Target, a plasmid stabilization system protein from Pasteurellaceae: MVPEMPPKKYVVSPQAHTNLENIFLNVAFYTCSYQSSEKLFDELFGTFELLALFPTMGIKGNLNGTREFYKRGYRIVYEVQDEYVIILAVLHCKQNIHKE

Starting binder, an 80-residue minibinder: SERRREFFRAAREATRDMPPEERLRLLARIYLLYYYLQGGQSLADLIRAARRSGDRIVLAFLLALQGGRPPSEALRIAAQ

Structure prediction before any mutation:
Amino acid sequence: MVPEMPPKKYVVSPQAHTNLENIFLNVAFYTCSYQSSEKLFDELFGTFELLALFPTMGIKGNLNGTREFYKRGYRIVYEVQDEYVIILAVLHCKQNIHKE
Amino acid sequence: SERRREFFRAAREATRDMPPEERLRLLARIYLLYYYLQGGQSLADLIRAARRSGDRIVLAFLLALQGGRPPSEALRIAAQ
């Protein structure tokens, strides 16, 4: 237990904002369900909170200072700062996995 | 949480008379704003972005929040 250290916060960049808006639109359009987009957002933003708590949870990217974490077919690119984590992009993986 | 679910429900109710495609685009932006504010993003920066984009409904929502209105009331004001 680490009672004295507050968790870092996260910030969403303009690029990641555009990515998330498009993801919401696409999911709601294809599923005809706002609830599906809401559930996905809960998962994605919950993941952002976890990345703020555990910044090394993702793998290091090749770009200077970036890290990546994969969630439900989305690649979350982020950067660790002293006071917060910046969500730089949320990208659908090029290779959709249809294993079912 | 219950607050998030009630806020999203209020947003869907406040926009129910909008054309479906327009409503979906607005809901996406409103939902994102809710998460951004919970994550500590600056209200001033969000207002600046809304002014730049010309999004009158989002701007009205953010200005009502800046004026001290609770989120569900700010949504009702913006949706009028």
């Amino acid at each position: 237990m680490v009672p004295e250290m507050p968790p870092k916060k996260y910030v969403v960049s303009p690029q990641a904002h555009t990515n998330l808006e498009n993801i919401f639109l696409n999911v709601a359009f294809y599923t005809c369900s706002y609830q599906s987009s809401e559930k996905l957002f809960d998962e994605l933003f919950g993941t952002f909170e976890l990345l703020a708590l555990f910044p090394t949870m993702g793998i290091k990217g090749n770009l200077n200072g970036t890290r990546e974490f994969y969630k439900r077919g989305y690649r979350i690119v982020y950067e660790v700062q002293d006071e917060y984590v910046i969500i730089l992009a949320v990208l659908h993986c090029k290779q959709n996995i249809h294993k079912e | 949480s219950e607050r998030r679910r009630e806020f999203f429900r209020a947003a869907r109710e406040a926009t129910r008379d909008m054309p479906p495609e327009e409503r979906l685009r607005l809901l996406a932006r409103i939902y994102l704003l809710y998460y951004y504010l919970q994550g500590g993003q600056s209200l001033a920066d969000l207002i600046r972005a809304a002014r730049r984009s010309g999004d009158r409904i989002v701007l009205a929502f953010l200005l009502a929040l800046q004026g001290g209105r609770p989120p569900s009331e700010a949504l009702r004001i913006a949706a009028q």

The site was a largely helical face of the target, where L20, F24, L25, Y34, F41 and F45 offered nonpolar surface beside acidic E38 and D42. The binder's second helix lay across the nonpolar part, while its first helix reached the two acids through R12 and R4. All structures and effects on binding came from a model's predictions, and none was measured.

The first design, Y35F, was a better predicted binder than the start. In the binder's second helix, Y35 had rested against target F41 and F45 and hydrogen-bonded to D42. Phenylalanine kept both aromatic contacts without the bond, suggesting that the hydroxyl did not repay the cost of shedding its water. This became the working design.

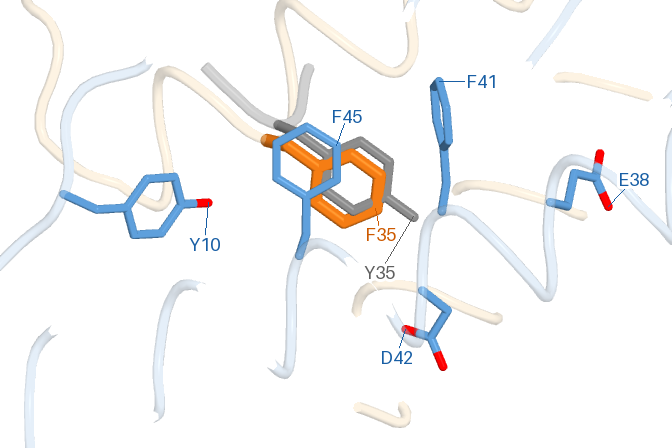
Y35F beside target F41, D42 and F45, with the old side chain gray, the new one orange and target residues blue. In every panel, a dashed line is a polar contact in that particular model; only those that persist from model to model count as bonds in the text.

L32Y made the binder much less likely to bind, by the model. Leucine had sat one turn from binder F35, among target L20, E21, F41 and F45. The variant could not be placed reliably, so its contacts were unknown, but tyrosine was probably too bulky for this hollow.

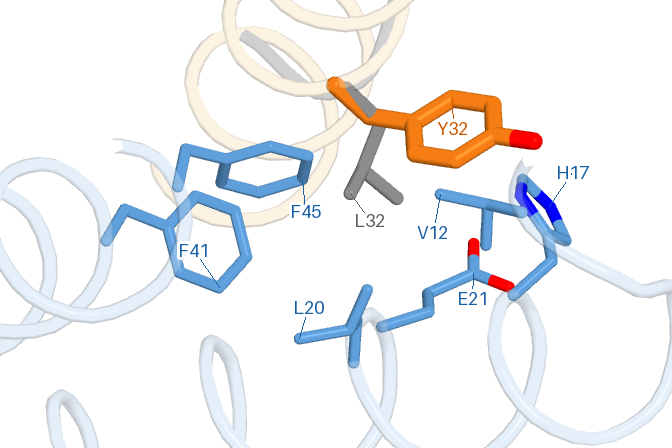
L32Y laid onto the earlier pose, near target H17, L20, E21, F41 and F45.

R23F gave a poorer predicted binder. Early in the second helix, arginine had leaned on target Y34, whereas phenylalanine found no lasting partner. Binder F8 and R12 also lost their contacts with target E38, which a new salt bridge from binder R25 to target E21 apparently did not offset.

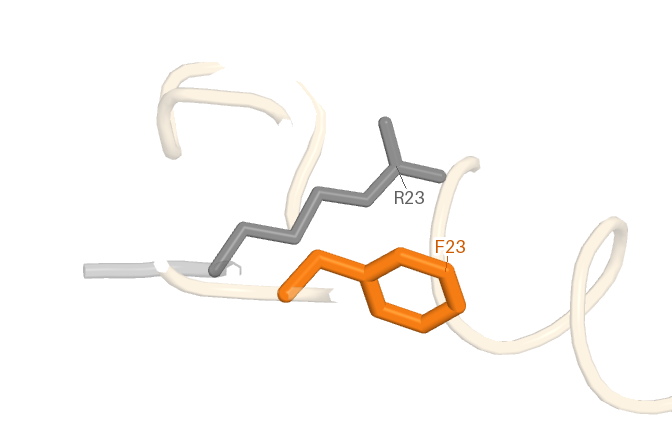
R23F, with the old binder laid onto the new pose and no target residue close enough to draw.

With G39D, the model judged binding less likely. This glycine, late in the second helix, had only grazed target K9 and Y10. Aspartate formed no persistent contact, even with that lysine, and the binder settled differently on the target. There may have been little room for a charged side chain.

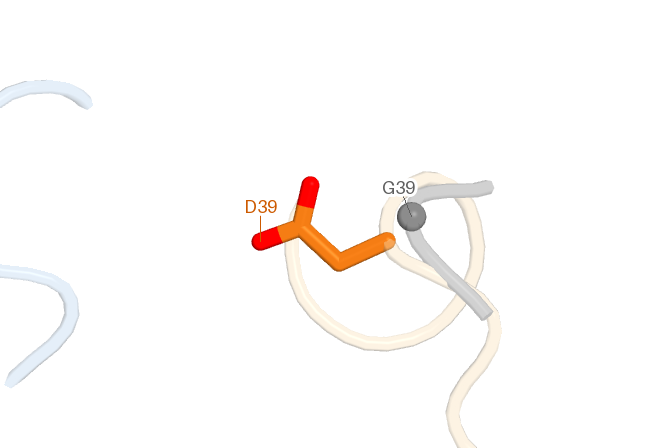
G39D, with the old binder laid onto the new pose and no target residue near enough to show.

F35V was a much poorer predicted binder. The ring had met target F41 and F45, and without it the model found no dependable arrangement of the complex. Valine is also nonpolar, but it was probably too short to span the two phenylalanines, and it is less suited to a helix.

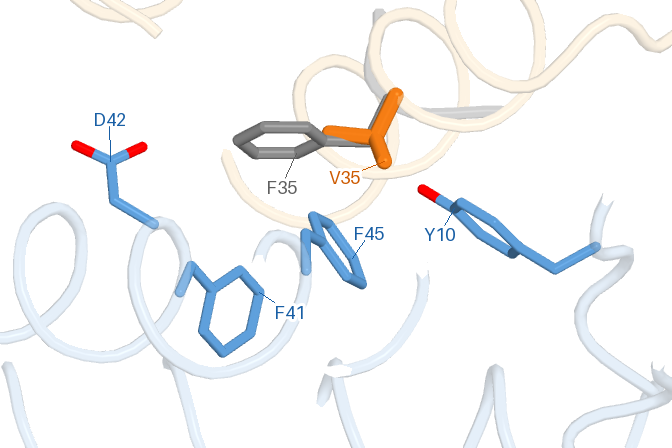
F35V near target Y10, F41, D42 and F45.

By the model, L24A was more likely to bind, and it joined Y35F in the working design. Leucine in the second helix had touched target A28 and Y34, and alanine instead touched F29 and Y34. The smaller side chain may have let the helix sit more comfortably against the target's rings.

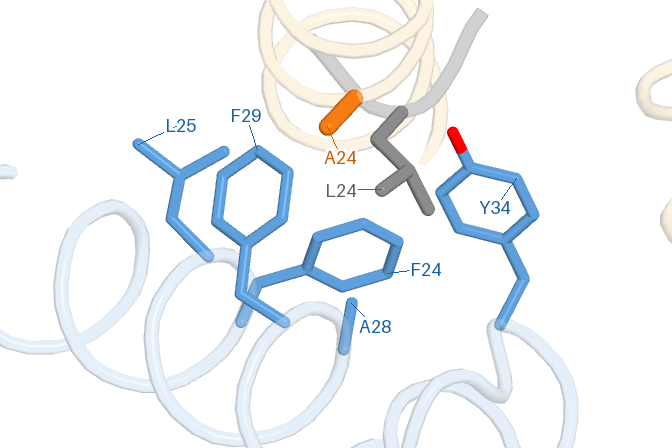
L24A among target F24, L25, A28, F29 and Y34.

R4H+F8K+Q41W produced a much poorer predicted binder. In the first helix, H4 only brushed target D42, where arginine had formed a salt bridge. K8 kept the contact with target E38 and made its own bridge to D42. Binder loop position 41 had no regular partner before or after. Losing the arginine or the ring at 8 could have mattered, but the replacements were not separated.

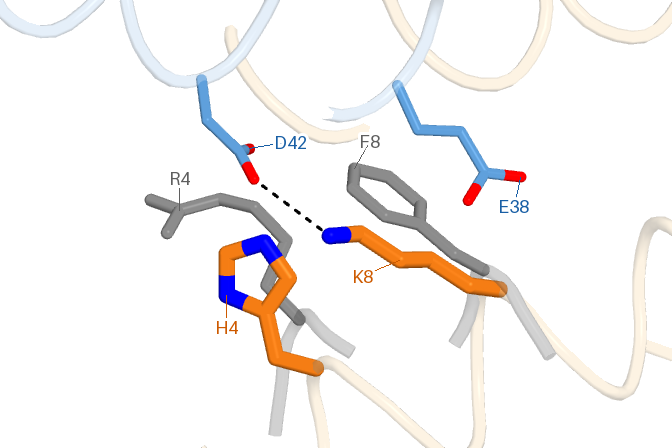
R4H and F8K beside target E38 and D42.

F8Y+L32I+S53R was more likely to bind, according to the model, and all three were carried into the working design. Binder Y8 kept the ring's contact with target E38 and added contact with D42, including a hydrogen bond. I32 touched the same target residues as leucine had: H17, L20, E21, F41 and F45. Position 53, in the third helix, stayed clear of the target, and binder A24 lost touch with target Y34. The new bond was a plausible contributor, though no single replacement could be credited.

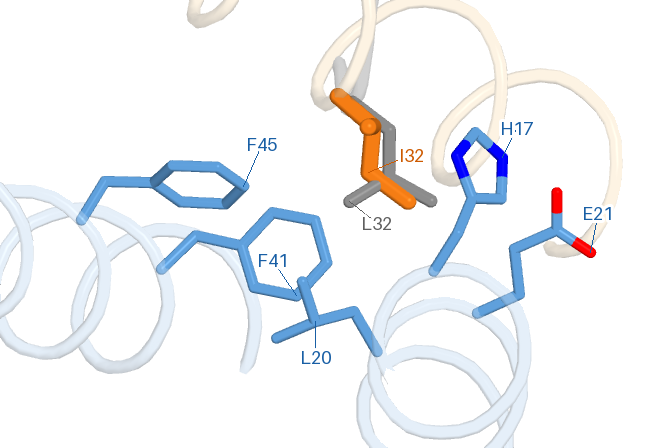
L32I among target H17, L20, E21, F41 and F45.

R23V was a poorer predicted binder than the working design. Valine still touched target Y34, so the contacts did not explain the drop. Since phenylalanine had also fared worse here, arginine's long, flexible, charged side chain may have suited this edge of the interface better than a purely nonpolar one.

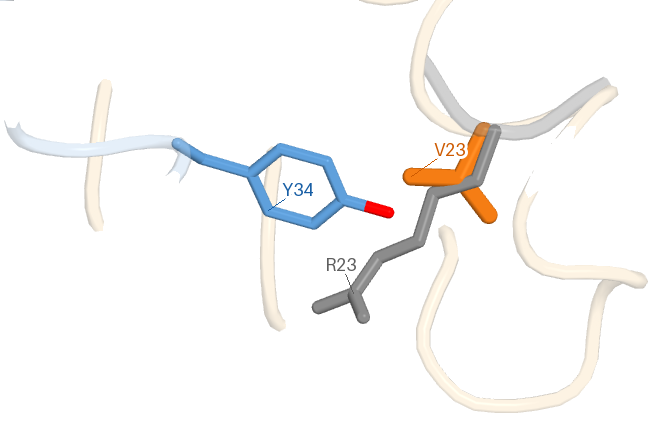
R23V next to target Y34.

R5E left the binder about as likely to bind, by the model, and was not kept. In the first helix, a salt bridge to target D42 gave way to two negative charges close together, and binder P20 lost its backbone hydrogen bond to target Y34. Binder R4 and Y8 also served D42, which may have made R5 dispensable.

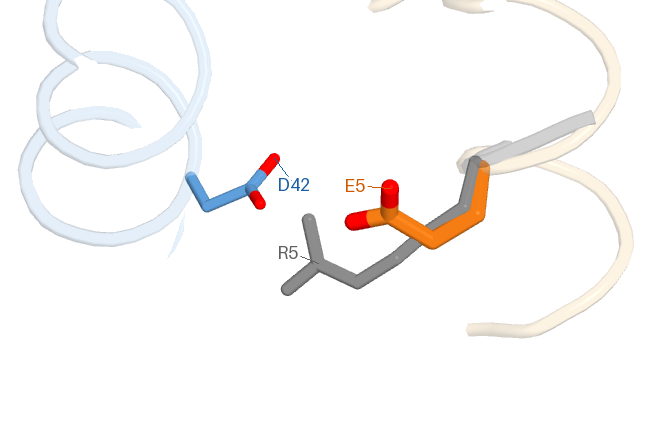
R5E next to target D42.

The reversion I32L was an equally good predicted binder, near enough, and isoleucine stayed. Both isomers met the same target residues. Hydrogen bonds involving backbone appeared from binder F35 to target Y10 and from binder Q38 and G39 to target K9, while the one from binder P20 to target Y34 disappeared. The earlier triple's gain therefore probably owed little to L32I.

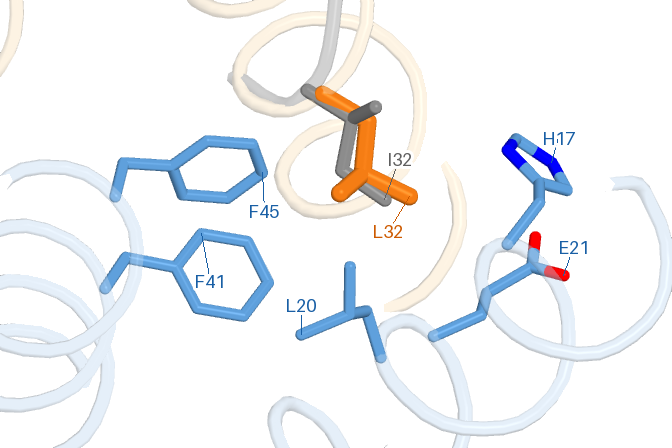
I32L among target H17, L20, E21, F41 and F45.

R12T left the binder far less likely to bind in the model. From the first helix, arginine had lain along target Y34 and Q35 and formed a salt bridge with E38. Threonine scarcely reached E38. Unlike R5, this arginine combined charge pairing with close packing, and a short neutral side chain evidently could supply neither.

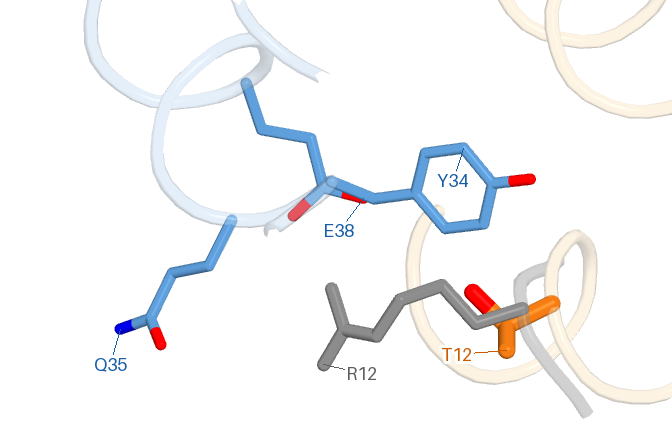
R12T near target Y34, Q35 and E38.

E21D+A24M+I32A, all in the second helix, was a much poorer predicted binder. Binder D21 lost the glutamate's contact with target F29, and M24 met target A28 and Y34 in place of L25. Binder A32 retained only a faint touch on target F41. The binder moved, and its R12 came away from target Y34 and Q35. Emptying the hollow at 32 was a likely cause, although the other two replacements could have contributed.

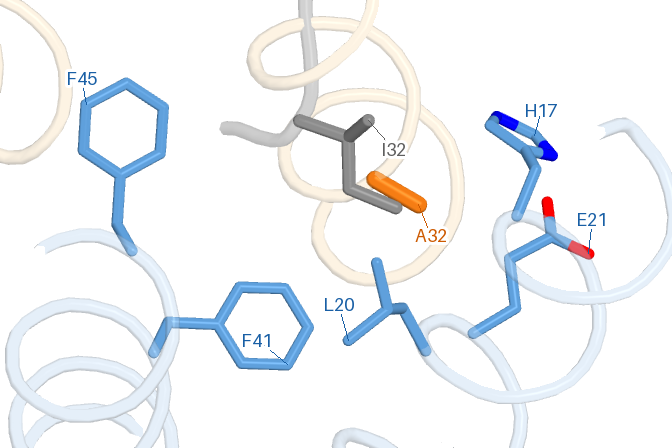
I32A amid target H17, L20, E21, F41 and F45.

The model rated E21A+A24H+Y36F far less likely to bind. Binder A21 no longer reached target F29, and H24 traded target L25 for contact and a hydrogen bond with Y34. Binder F36, in the second helix, stayed against target V12, H17 and F45 but could not hydrogen-bond to H17. Binder F35 gained contact with target D42, and binder P20 lost its bond to target Y34. The decline could not be assigned to one replacement.

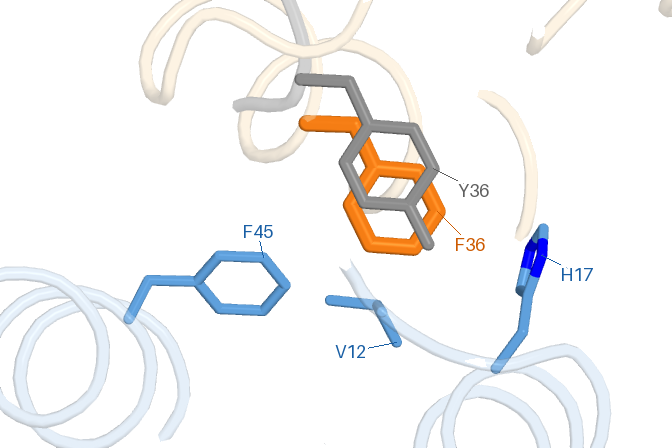
Y36F beside target V12, H17 and F45.

Restoring tyrosine with F35Y gave a poorer predicted binder. The ring still met target F41 and F45, and the hydroxyl allowed hydrogen bonding to D42, including its backbone, while binder P20 lost its bond to target Y34. Phenylalanine had thus been favored in two backgrounds, despite offering fewer hydrogen bonds.

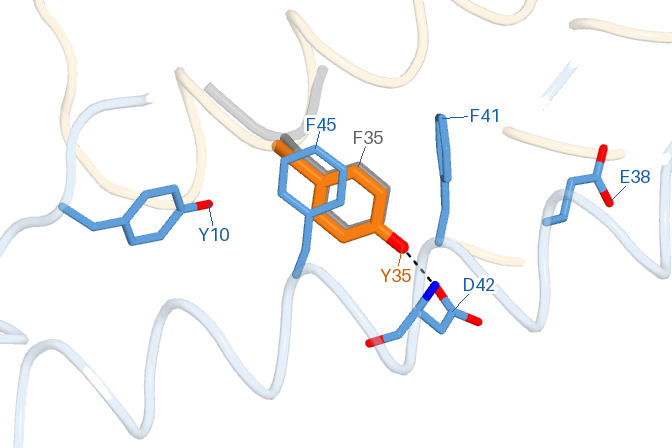
F35Y near target E38, F41, D42 and F45.

R4Y+R5Y+A28Y was less likely to bind, by the model. Both first-helix salt bridges to target D42 vanished, and neither tyrosine there found a partner. In the second helix, A28 had touched only target F24, whereas Y28 also reached L20, E21 and F41 and hydrogen-bonded to H17. Binder R25 gained a bridge to target E21, but binder I32 lost target H17, L20 and E21, so the new ring seemed to displace existing packing. Either that or the lost charges could have been responsible.

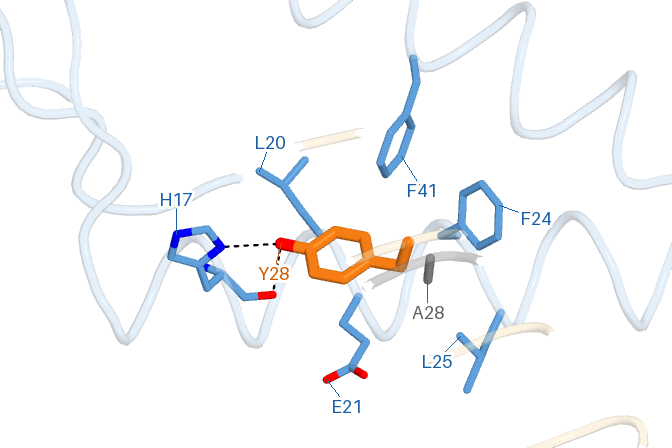
A28Y among target H17, L20, E21, F24, L25 and F41.

The best design overall carried F8Y+L24A+L32I+Y35F+S53R. It was a much better predicted binder than the start, with a confidently modelled interface.

Final sequence: SERRREFYRAAREATRDMPPEERARLLARIYILYFYLQGGQSLADLIRAARRRGDRIVLAFLLALQGGRPPSEALRIAAQ

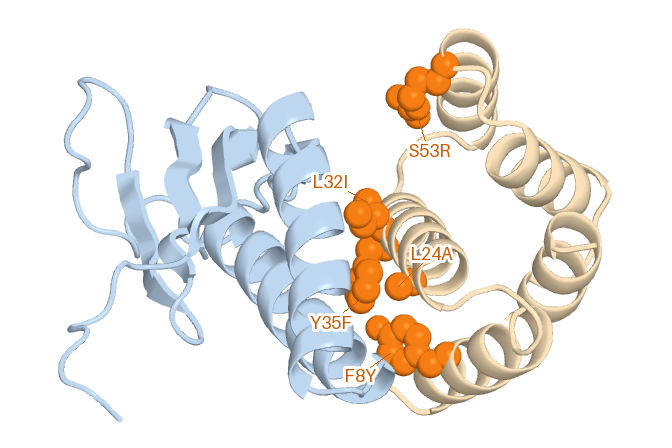
The final complex, with the target pale blue, the binder pale orange and side chains that differ from the start as orange spheres.

For this target, the predictions favored a second helix fitted closely to the nonpolar face. Binder position 35 called for phenylalanine against target F41 and F45, ahead of tyrosine and far ahead of valine. Position 32 took leucine or isoleucine, while tyrosine, or alanine within a triple, fared badly. Alanine was preferred to leucine at 24, glycine to aspartate at 39, and arginine to valine or phenylalanine at 23. Binder Y31, against target F24, E38 and F41, and Y36, against target V12, H17 and F45, also carried the interface, though neither was varied alone.

On the first helix, the predictions strongly favored the long, positive R12 beside target Y34 and E38. Binder R4 and Y8 at target D42 had support only from combined replacements, and R5 tolerated charge reversal. The changes to avoid were shortening R12 or F35, crowding position 32, and adding a hydroxyl at 35 for the sake of a hydrogen bond.